The target was Fatty acid-binding protein, liver-like, from Phlebobranchia.

Target sequence: MVDAFLGTFVVETRNNFDGFMKGVGVPDEYIEIARKVFPTTEITKDGDSFTVKRIRPQKTTSNTFKLGEETEVETIKGDKVKVTINMVGSQMVTKGENYCVTTEMDGGKLKETITLKGHTLTRWSKRA

Starting antibody Fv, numbered sequentially along each chain: VH: QVQLQESGAEVMKPGASVKISCKATGYTDTVGYDEWMKQRPGGGLEYIGEILPIPSPTYYNEKFKGKATFTADTSSNTAYMQLSSLTSEDSAVYYCARFDSDGYYWGQGTTLTVSS VL: DIELTQSPATLSVTPGDSVSLSCRASQSFFGYYHWYQQKSHEPPRLLIKYNDELASGIPSRFSGSGSGTDFTLSINSVETEDFGMYFCGQSNFILLTFGGGTKLEIK

Predicted complex (target, then binder):
């Protein structure tokens, strides 16, 4: 259930990182910098409200939401988009215009499949 | 609210090492990086780097790799910066800073004087 | 690497004046600009984060604007408590670069 996503997770591995970043328009110099940053994600729950905190050097963002309600999130590129976040089976699905994140547990790791402007990044985070 | 208390002023000889502490007090269940900055006389600020206390990743300005080393002790809510092989160029005020969900907090500064 | 040039070095004004402080980057870069205030014998204080967001507890007379390589801190109707040093900073997630500062002083 959704409680499996609660905790603190550090990105460990990525698939298609460079292709994704280039495809969404990040210049090569910035991709070199971004490759060195492994974000930490903290997911907590209070009643029916969830808080997802994305922690990077020099920038921390926080989003508090209820499932099924429209909210605003930042994409991995930093753009703000309106999304709705729901459970679909065992997956938490964040969906907005040209932006989708599917979150699931994969062998005890947090697996995120991020699609932005038709480009897809997959990453796995270990529980800290 | 979070308050950051740095260790006191230090007078050191060239070649020595020093360890500056930054203890957070107050409501501290927020997660965020502890940043370190250097300010020389004349007011210029330099970013040294930062550490996330849990799970303790570190990021360093390339200028300070080998000079500065960060550690953290989560049980005492204290971050540390060690400066090695001190020279007169290391004489400055050193600040720690932490941001949480709602704020960005700075320590009071630690004055380091390196003299023969 | 990014160099931030702040101008003017010193700006002398009378309380009630509206002023603009300039920060110019040597090149465009993917990241965010911040503005800090530092009064005598105090640590810096964040005023504006992420280009134009007012930091918590900062009066609305402060605002940030700009794009590309040119960024501005504006202070509408300077108050006596506003005199001091102002720094801009630019972050790219692994490096934070500061400008040399602008001193805002009473005329």
């Amino acid at each position: 259930m959704v409680d499996a996503f609660l905790g603190t997770f550090v990105v460990e591995t990525r698939n298609n990182f460079d292709g994704f970043m280039k495809g969404v328009g990040v210049p090569d110099e910035y991709i070199e910098i971004a490759r060195k940053v492994f974000p930490t994600t903290e997911i907590t729950k209070d009643g029916d409200s969830f808080t997802v905190k994305r922690i990077r050097p020099q920038k921390t963002t926080s989003n508090t939401f209820k499932l099924g309600e429209e909210t605003e999130v930042e994409t991995i590129k930093g753009d703000k988009v309106k999304v709705t976040i729901n459970m679909v089976g065992s997956q938490m699905v964040t969906k907005g215009e040209n932006y989708c994140v599917t979150t699931e547990m994969d062998g005890g790791k947090l697996k995120e499949t991020i699609t932005l402007k038709g480009h897809t990044l997959t990453r796995w985070s270990k529980r800290a | 609210q979070v308050q950051l208390q740095e260790s006191g002023a230090e007078v050191m000889k060239p070649g020595a090492s020093v360890k500056i502490s930054c203890k957070a007090t107050g409501y501290t269940d927020t997660v965020g990086y502890d940043e370190w900055m250097k300010q020389r006389p004349g007011g210029g600020l330099e970013y040294i780097g930062e550490i996330l206390p849990i799970p303790s990743p570190t990021y360093y300005n390339e200028k300070f790799k080998g000079k500065a080393t960060f550690t953290a002790d989560t049980s005492s809510n204290t971050a540390y910066m060690q400066l090695s092989s001190l020279t007169s160029e290391d004489s400055a005020v050193y600040y720690c800073a932490r941001f949480d969900s709602d704020g960005y907090y700075w320590g009071q500064g630690t004055t380091l004087t390196v003299s023969s | 690497d990014i160099e931030l040039t702040q101008s003017p070095a010193t700006l002398s004004v009378t309380p009630g004046d509206s002023v603009s402080l300039s920060c110019r980057a040597s090149q465009s870069f993917f990241g965010y600009y911040h503005w800090y205030q530092q009064k005598s014998h105090e640590p810096p204080r964040l005023l504006i984060k992420y280009n134009d967001e007012l930091a918590s507890g900062i009066p609305s007379r402060f605002s940030g604007s700009g794009s590309g390589t040119d960024f501005t801190l504006s202070i509408n109707s300077v108050e006596t408590e506003d005199f001091g040093m102002y720094f801009c900073g630019q972050s790219n997630f692994i490096l934070l670069t500061f400008g040399g500062g602008t001193k805002l002083e009473i005329k």

All structures and effects on binding were computed predictions, not measurements.

## Variant 1

The first variant changed heavy-chain tyrosine 33 to arginine and light-chain phenylalanine 30 to glutamate. In CDR-H1, the tyrosine had rested on target Ile55, Arg56 and Pro57. In CDR-L1, the phenylalanine had lain against target Tyr30, hydrogen-bonding to it through the backbone.

The pair was computed to be about neutral, so the starting design remained the template. Arginine kept target Ile55, reached Gln58 and hydrogen-bonded to Thr60, perhaps offsetting the glutamate's loss of Tyr30.

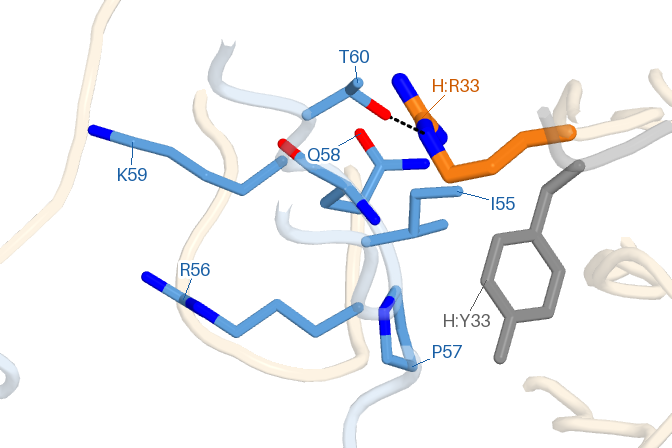
Heavy-chain tyrosine 33 (gray, old) to arginine (orange, new), with target Ile55 through Thr60 in blue. Throughout, dashed lines are the polar contacts of just the one model drawn; the discussion ignores those that don't recur across predictions.

## Variant 2

At the same positions, heavy-chain tyrosine 33 went to phenylalanine and light-chain phenylalanine 30 to leucine.

This variant underperformed in silico and was dropped. The new ring preserved the tyrosine's packing, but leucine left target Tyr30 and only grazed Pro27, a plausible cost with little to offset it.

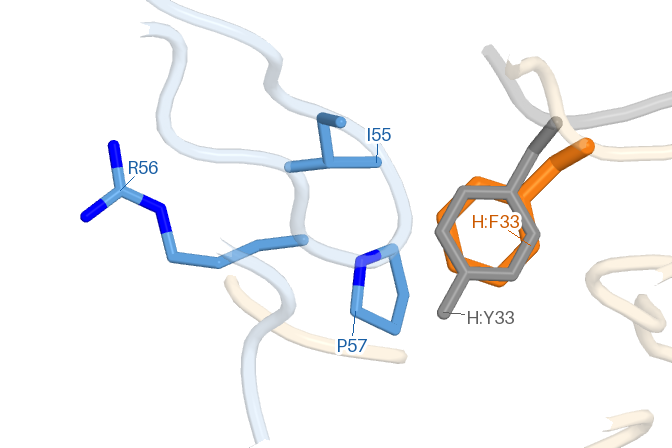
Heavy-chain tyrosine 33 to phenylalanine, beside target Ile55, Arg56 and Pro57.

## Variant 3

Light-chain phenylalanine 30 to threonine was paired with light-chain phenylalanine 93 to leucine. In CDR-L3, Phe93 had touched target Lys59 and made a backbone hydrogen bond to Gln58.

The substitutions were predicted to impair binding severely and were discarded. No reliable pose emerged to explain why.

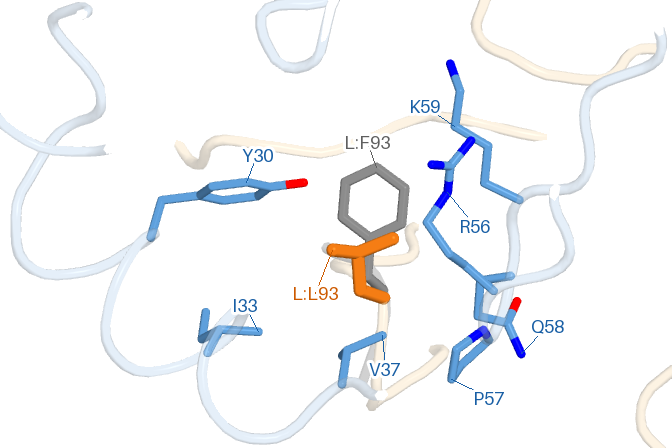
Light-chain phenylalanine 93 to leucine, near target Tyr30, Ile33, Gln58 and Lys59.

## Variant 4

Heavy-chain tyrosine 33 to leucine came with heavy-chain serine 101 to lysine. The serine, in CDR-H3, had only brushed target Lys53.

The result was computed to be very unfavorable, leaving the template unchanged. Repulsion between the lysines was conceivable, but the pose was too uncertain to tell.

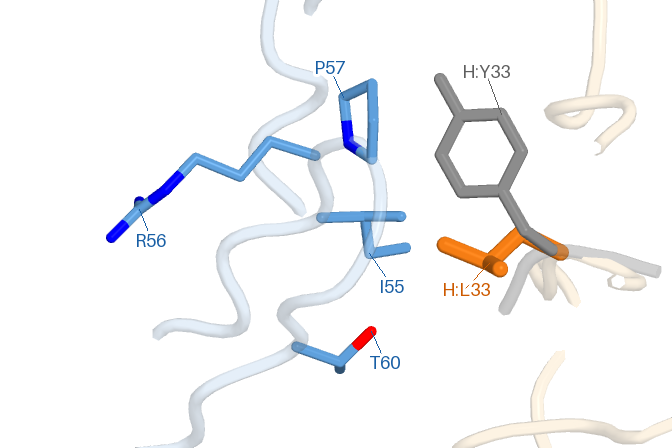
Heavy-chain tyrosine 33 to leucine, with target Ile55, Arg56, Pro57 and Thr60.

## Variant 5

In CDR-L1, light-chain phenylalanine 30 went to tyrosine and tyrosine 32 to arginine. Tyr32 had packed against and hydrogen-bonded to target Lys59.

The variant underperformed the template in silico and was not kept. Arginine formed a salt bridge with target Glu74 and bonded to the Gly78 backbone, but sat near the positive Lys59. The new tyrosine traded target Tyr30 for Lys77. Either the repulsion or that trade may have outweighed the gains.

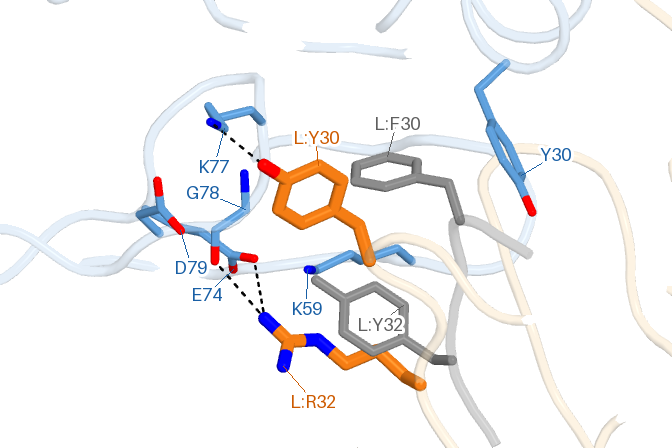
Light-chain tyrosine 32 to arginine and phenylalanine 30 to tyrosine, among target Tyr30, Lys59, Glu74 and Lys77.

## Variant 6

Heavy-chain leucine 52 to asparagine joined heavy-chain serine 101 to valine. The CDR-H2 leucine had covered target Thr40 and Ile55, while the serine had skimmed Lys53.

Together they were predicted to improve binding, and this became the template. Asparagine made no lasting contact, but valine packed on target Lys53, whose long hydrocarbon stem probably suited it. Light-chain Phe30 also gained target Val26 and Lys77, although hydrogen bonds to Gln58 were lost. Neither substitution could be credited alone.

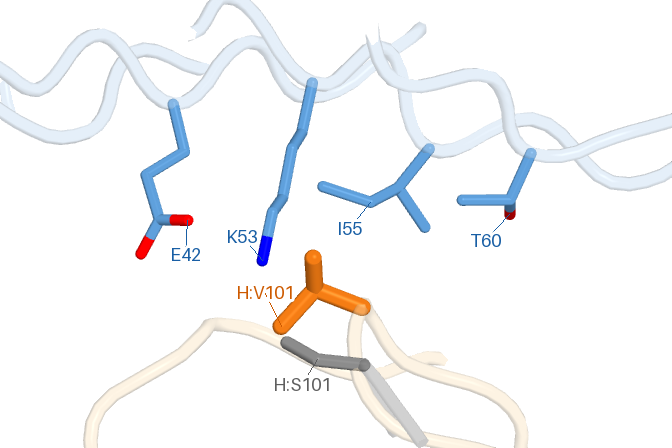
Heavy-chain serine 101 to valine, with the old binder overlaid on the new pose, near target Lys53 and Ile55.

## Variant 7

Heavy-chain tyrosine 33, now touching target Ile55, went to arginine, and light-chain phenylalanine 93 went to tryptophan. Phe93 had settled against target Met21, Tyr30 and Ala34.

In silico the variant underperformed badly, and it was dropped. Arginine had been tolerated earlier, hinting that tryptophan was too bulky, but the template had changed and no dependable pose was obtained.

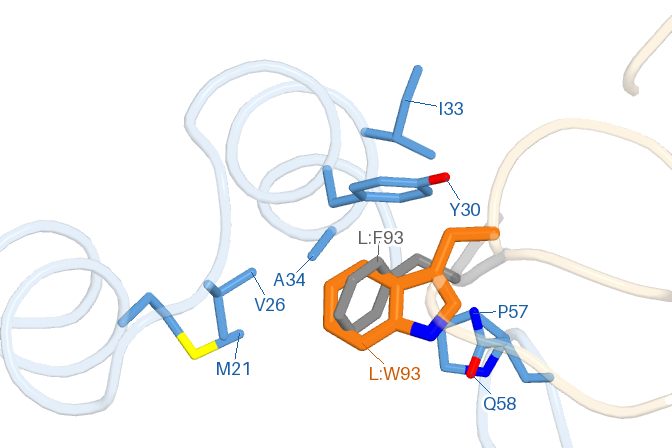
Light-chain phenylalanine 93 to tryptophan, with target Met21, Tyr30, Ile33 and Ala34.

## Variant 8

Heavy-chain tyrosine 59 to proline accompanied light-chain tyrosine 32 to tryptophan. The former tyrosine had grazed target Lys36; the latter had lain on Lys59 and hydrogen-bonded to Glu74.

The pair was computed to be unfavorable and was set aside. Proline met target Pro57, and tryptophan kept Lys59 without the Glu74 bond. The pose shifted and light-chain Phe30 left target Val26 and Pro27, possibly adding to the cost.

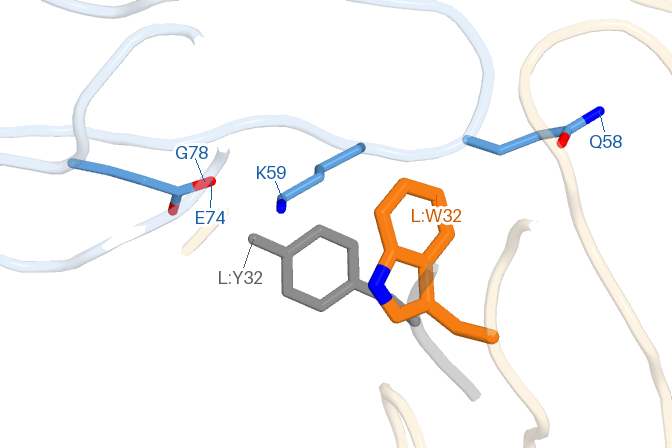
Light-chain tyrosine 32 to tryptophan, beside target Lys59 and Glu74.

## Variant 9

Heavy-chain proline 55 to glutamine was combined with light-chain phenylalanine 93 to leucine. The CDR-H2 proline had scarcely reached target Lys126, while Phe93 had contacted Met21, Tyr30 and Ala34.

This variant outperformed the template in silico and replaced it. Glutamine packed on target Val10 and hydrogen-bonded to Thr40. Leucine fitted against helical Tyr30, Ile33 and Ala34, with a backbone bond to Arg56. Heavy-chain Asp102 also gained a salt bridge with target Lys53. The same leucine had fared poorly in variant 3, so its value probably depended on the accompanying residues.

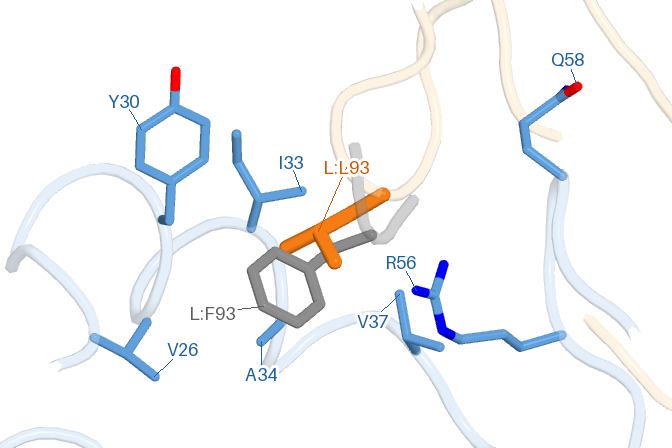
Light-chain phenylalanine 93 to leucine, among target Tyr30, Ile33, Ala34 and Arg56.

## Variant 10

Heavy-chain valine 31, which had touched target Thr40, went to alanine, and light-chain phenylalanine 30 went to glycine. Phe30 had nestled among target Val26, Pro27, Tyr30 and Lys77.

A large impairment of binding was predicted, and the template stayed. Both smaller residues made only glancing contacts, and heavy-chain Phe99 lost target Ile55, Lys59 and Thr60, suggesting a wider loosening.

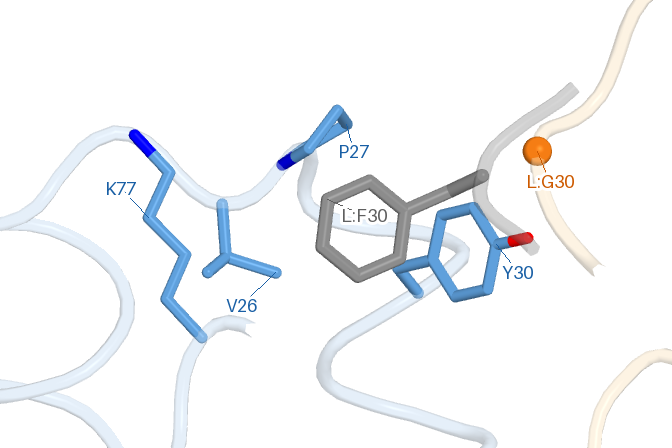
Light-chain phenylalanine 30 to glycine, with target Val26, Pro27, Tyr30 and Lys77.

## Variant 11

Heavy-chain asparagine 52, which lacked a stable contact, went to methionine, and heavy-chain phenylalanine 99 to asparagine. In CDR-H3, Phe99 had spanned target Ile55, Gln58, Lys59 and Thr60.

The variant underperformed in silico and was discarded. Methionine reached target Thr40 and Ile55, but the new asparagine offered only a hydrogen bond to the Gln58 backbone, probably a poor exchange for broad aromatic packing.

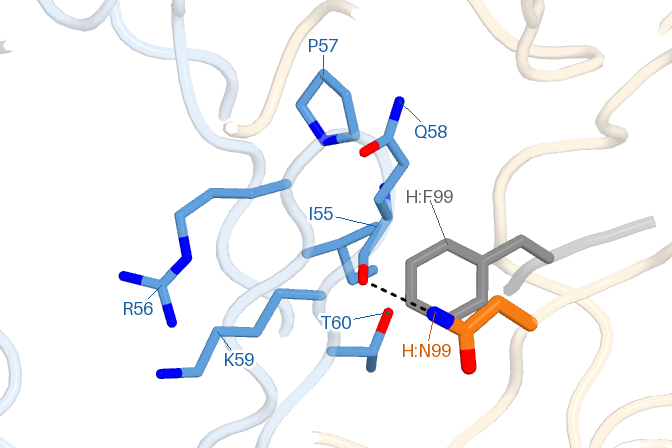
Heavy-chain phenylalanine 99 to asparagine, beside target Ile55, Gln58, Lys59 and Thr60.

## Variant 12

Heavy-chain glycine 32, at the edge of target Ile55, went to leucine, alongside light-chain phenylalanine 30 to glycine.

These substitutions were computed to be strongly unfavorable and were not retained. Leucine packed on target Ile55, but heavy-chain Phe99 lost that contact, and the new glycine hardly reached target Tyr30. The added bulk apparently could not compensate for the missing ring.

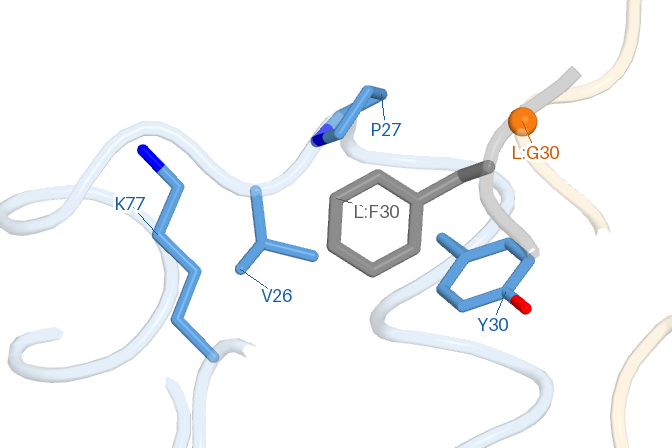
Light-chain phenylalanine 30 to glycine, near target Val26, Pro27, Tyr30 and Lys77.

## Variant 13

Light-chain phenylalanine 29, which had brushed target Tyr30, went to lysine, with light-chain phenylalanine 30 to glycine.

The template stood, as predicted binding was greatly impaired. Lysine formed a salt bridge with target Glu29, while glycine held no steady contact. Similar results with different partners implicated the glycine, although it was never tested alone.

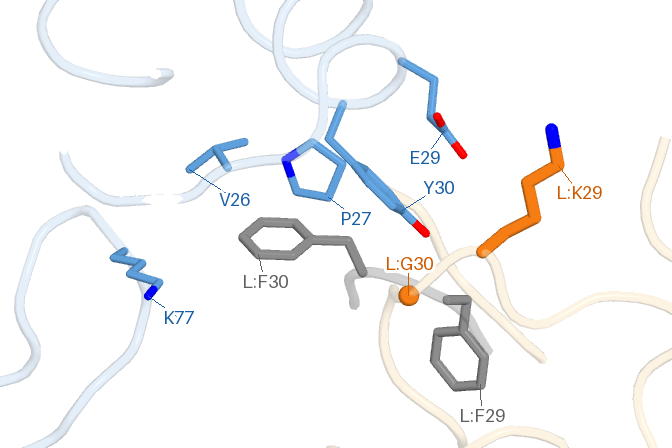
Light-chain phenylalanine 29 to lysine and phenylalanine 30 to glycine, with target Glu29 and Tyr30.

## Variant 14

Heavy-chain aspartate 102 to arginine was paired with light-chain tyrosine 50 to tryptophan. The aspartate had made a salt bridge with target Lys53. In CDR-L2, the tyrosine had touched Lys59 and bonded to the Thr60 backbone.

The variant underperformed by a wide margin in silico and was dropped. Tryptophan still packed on target Lys59 and Thr60 and bonded to the Gln58 backbone. Arginine found no partner, making the charge reversal the likelier cause.

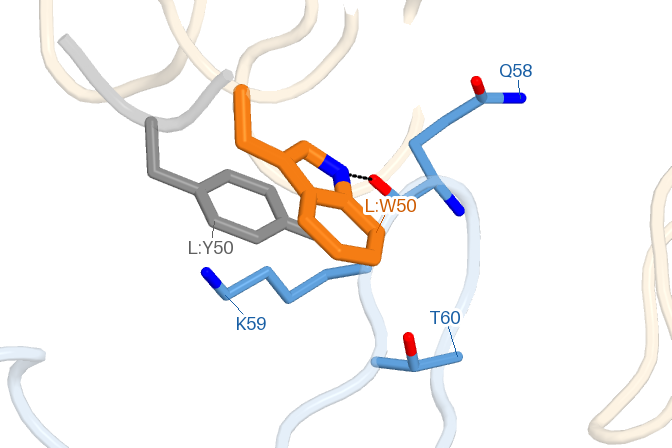
Light-chain tyrosine 50 to tryptophan, beside target Gln58, Lys59 and Thr60.

## Variant 15

Heavy-chain tyrosine 33, again lying on target Ile55, Arg56 and Pro57, went to glycine, and light-chain phenylalanine 30 to tyrosine.

The combination was computed to be highly unfavorable and was not adopted. The new tyrosine kept the phenylalanine's packing and bonded to the backbone of target Lys77. Glycine lost its hold on the target, and heavy-chain Phe99 left target Ile55 and Thr60, so removing the heavy-chain ring probably mattered more.

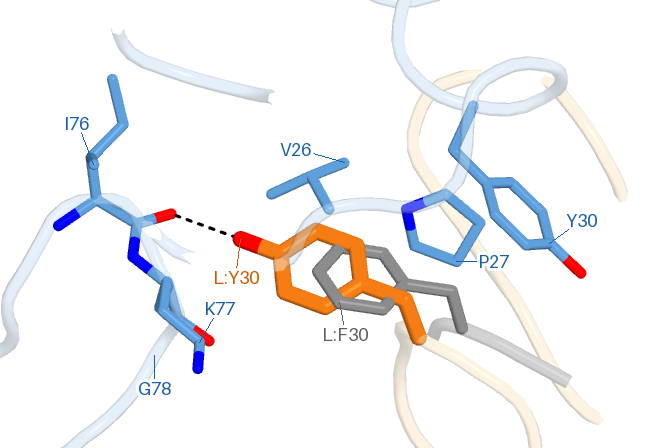
Light-chain phenylalanine 30 to tyrosine, among target Val26, Pro27, Tyr30 and Lys77.

## The final design and the target's preferences

Variant 9 was the best overall, with a confidently modelled interface, and it far outperformed the starting design in silico. It carried heavy-chain leucine 52 to asparagine, proline 55 to glutamine and serine 101 to valine, plus light-chain phenylalanine 93 to leucine.

Final sequence: VH: QVQLQESGAEVMKPGASVKISCKATGYTDTVGYDEWMKQRPGGGLEYIGEINPIQSPTYYNEKFKGKATFTADTSSNTAYMQLSSLTSEDSAVYYCARFDVDGYYWGQGTTLTVSS VL: DIELTQSPATLSVTPGDSVSLSCRASQSFFGYYHWYQQKSHEPPRLLIKYNDELASGIPSRFSGSGSGTDFTLSINSVETEDFGMYFCGQSNLILLTFGGGTKLEIK

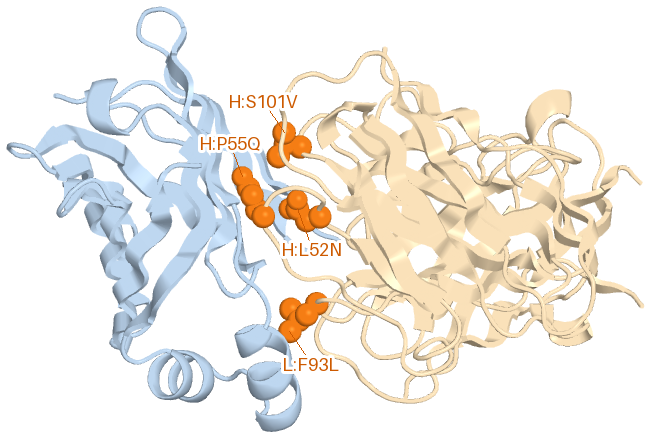
The final complex, with the target pale blue, the binder pale orange and side chains differing from the start as orange spheres.

The predictions favored aromatic cover of target Ile55 through Thr60 by heavy-chain Tyr33 and Phe99, with light-chain Tyr32 and Tyr50 against target Lys59. They also favored light-chain Phe30 among target Val26, Pro27, Tyr30 and Lys77, and a medium-sized hydrophobic residue, light-chain Leu93, on the adjoining helix. Target Lys53 was best served by nonpolar heavy-chain Val101 and acidic Asp102, and target Thr40 by a hydrogen-bonding partner, heavy-chain Gln55.

With the caveat that substitutions were always paired, the predictions disfavored glycine at light-chain 30 or heavy-chain 33, a small polar residue at heavy-chain 99, tryptophan at light-chain 93, and positive charge near target Lys53 or Lys59.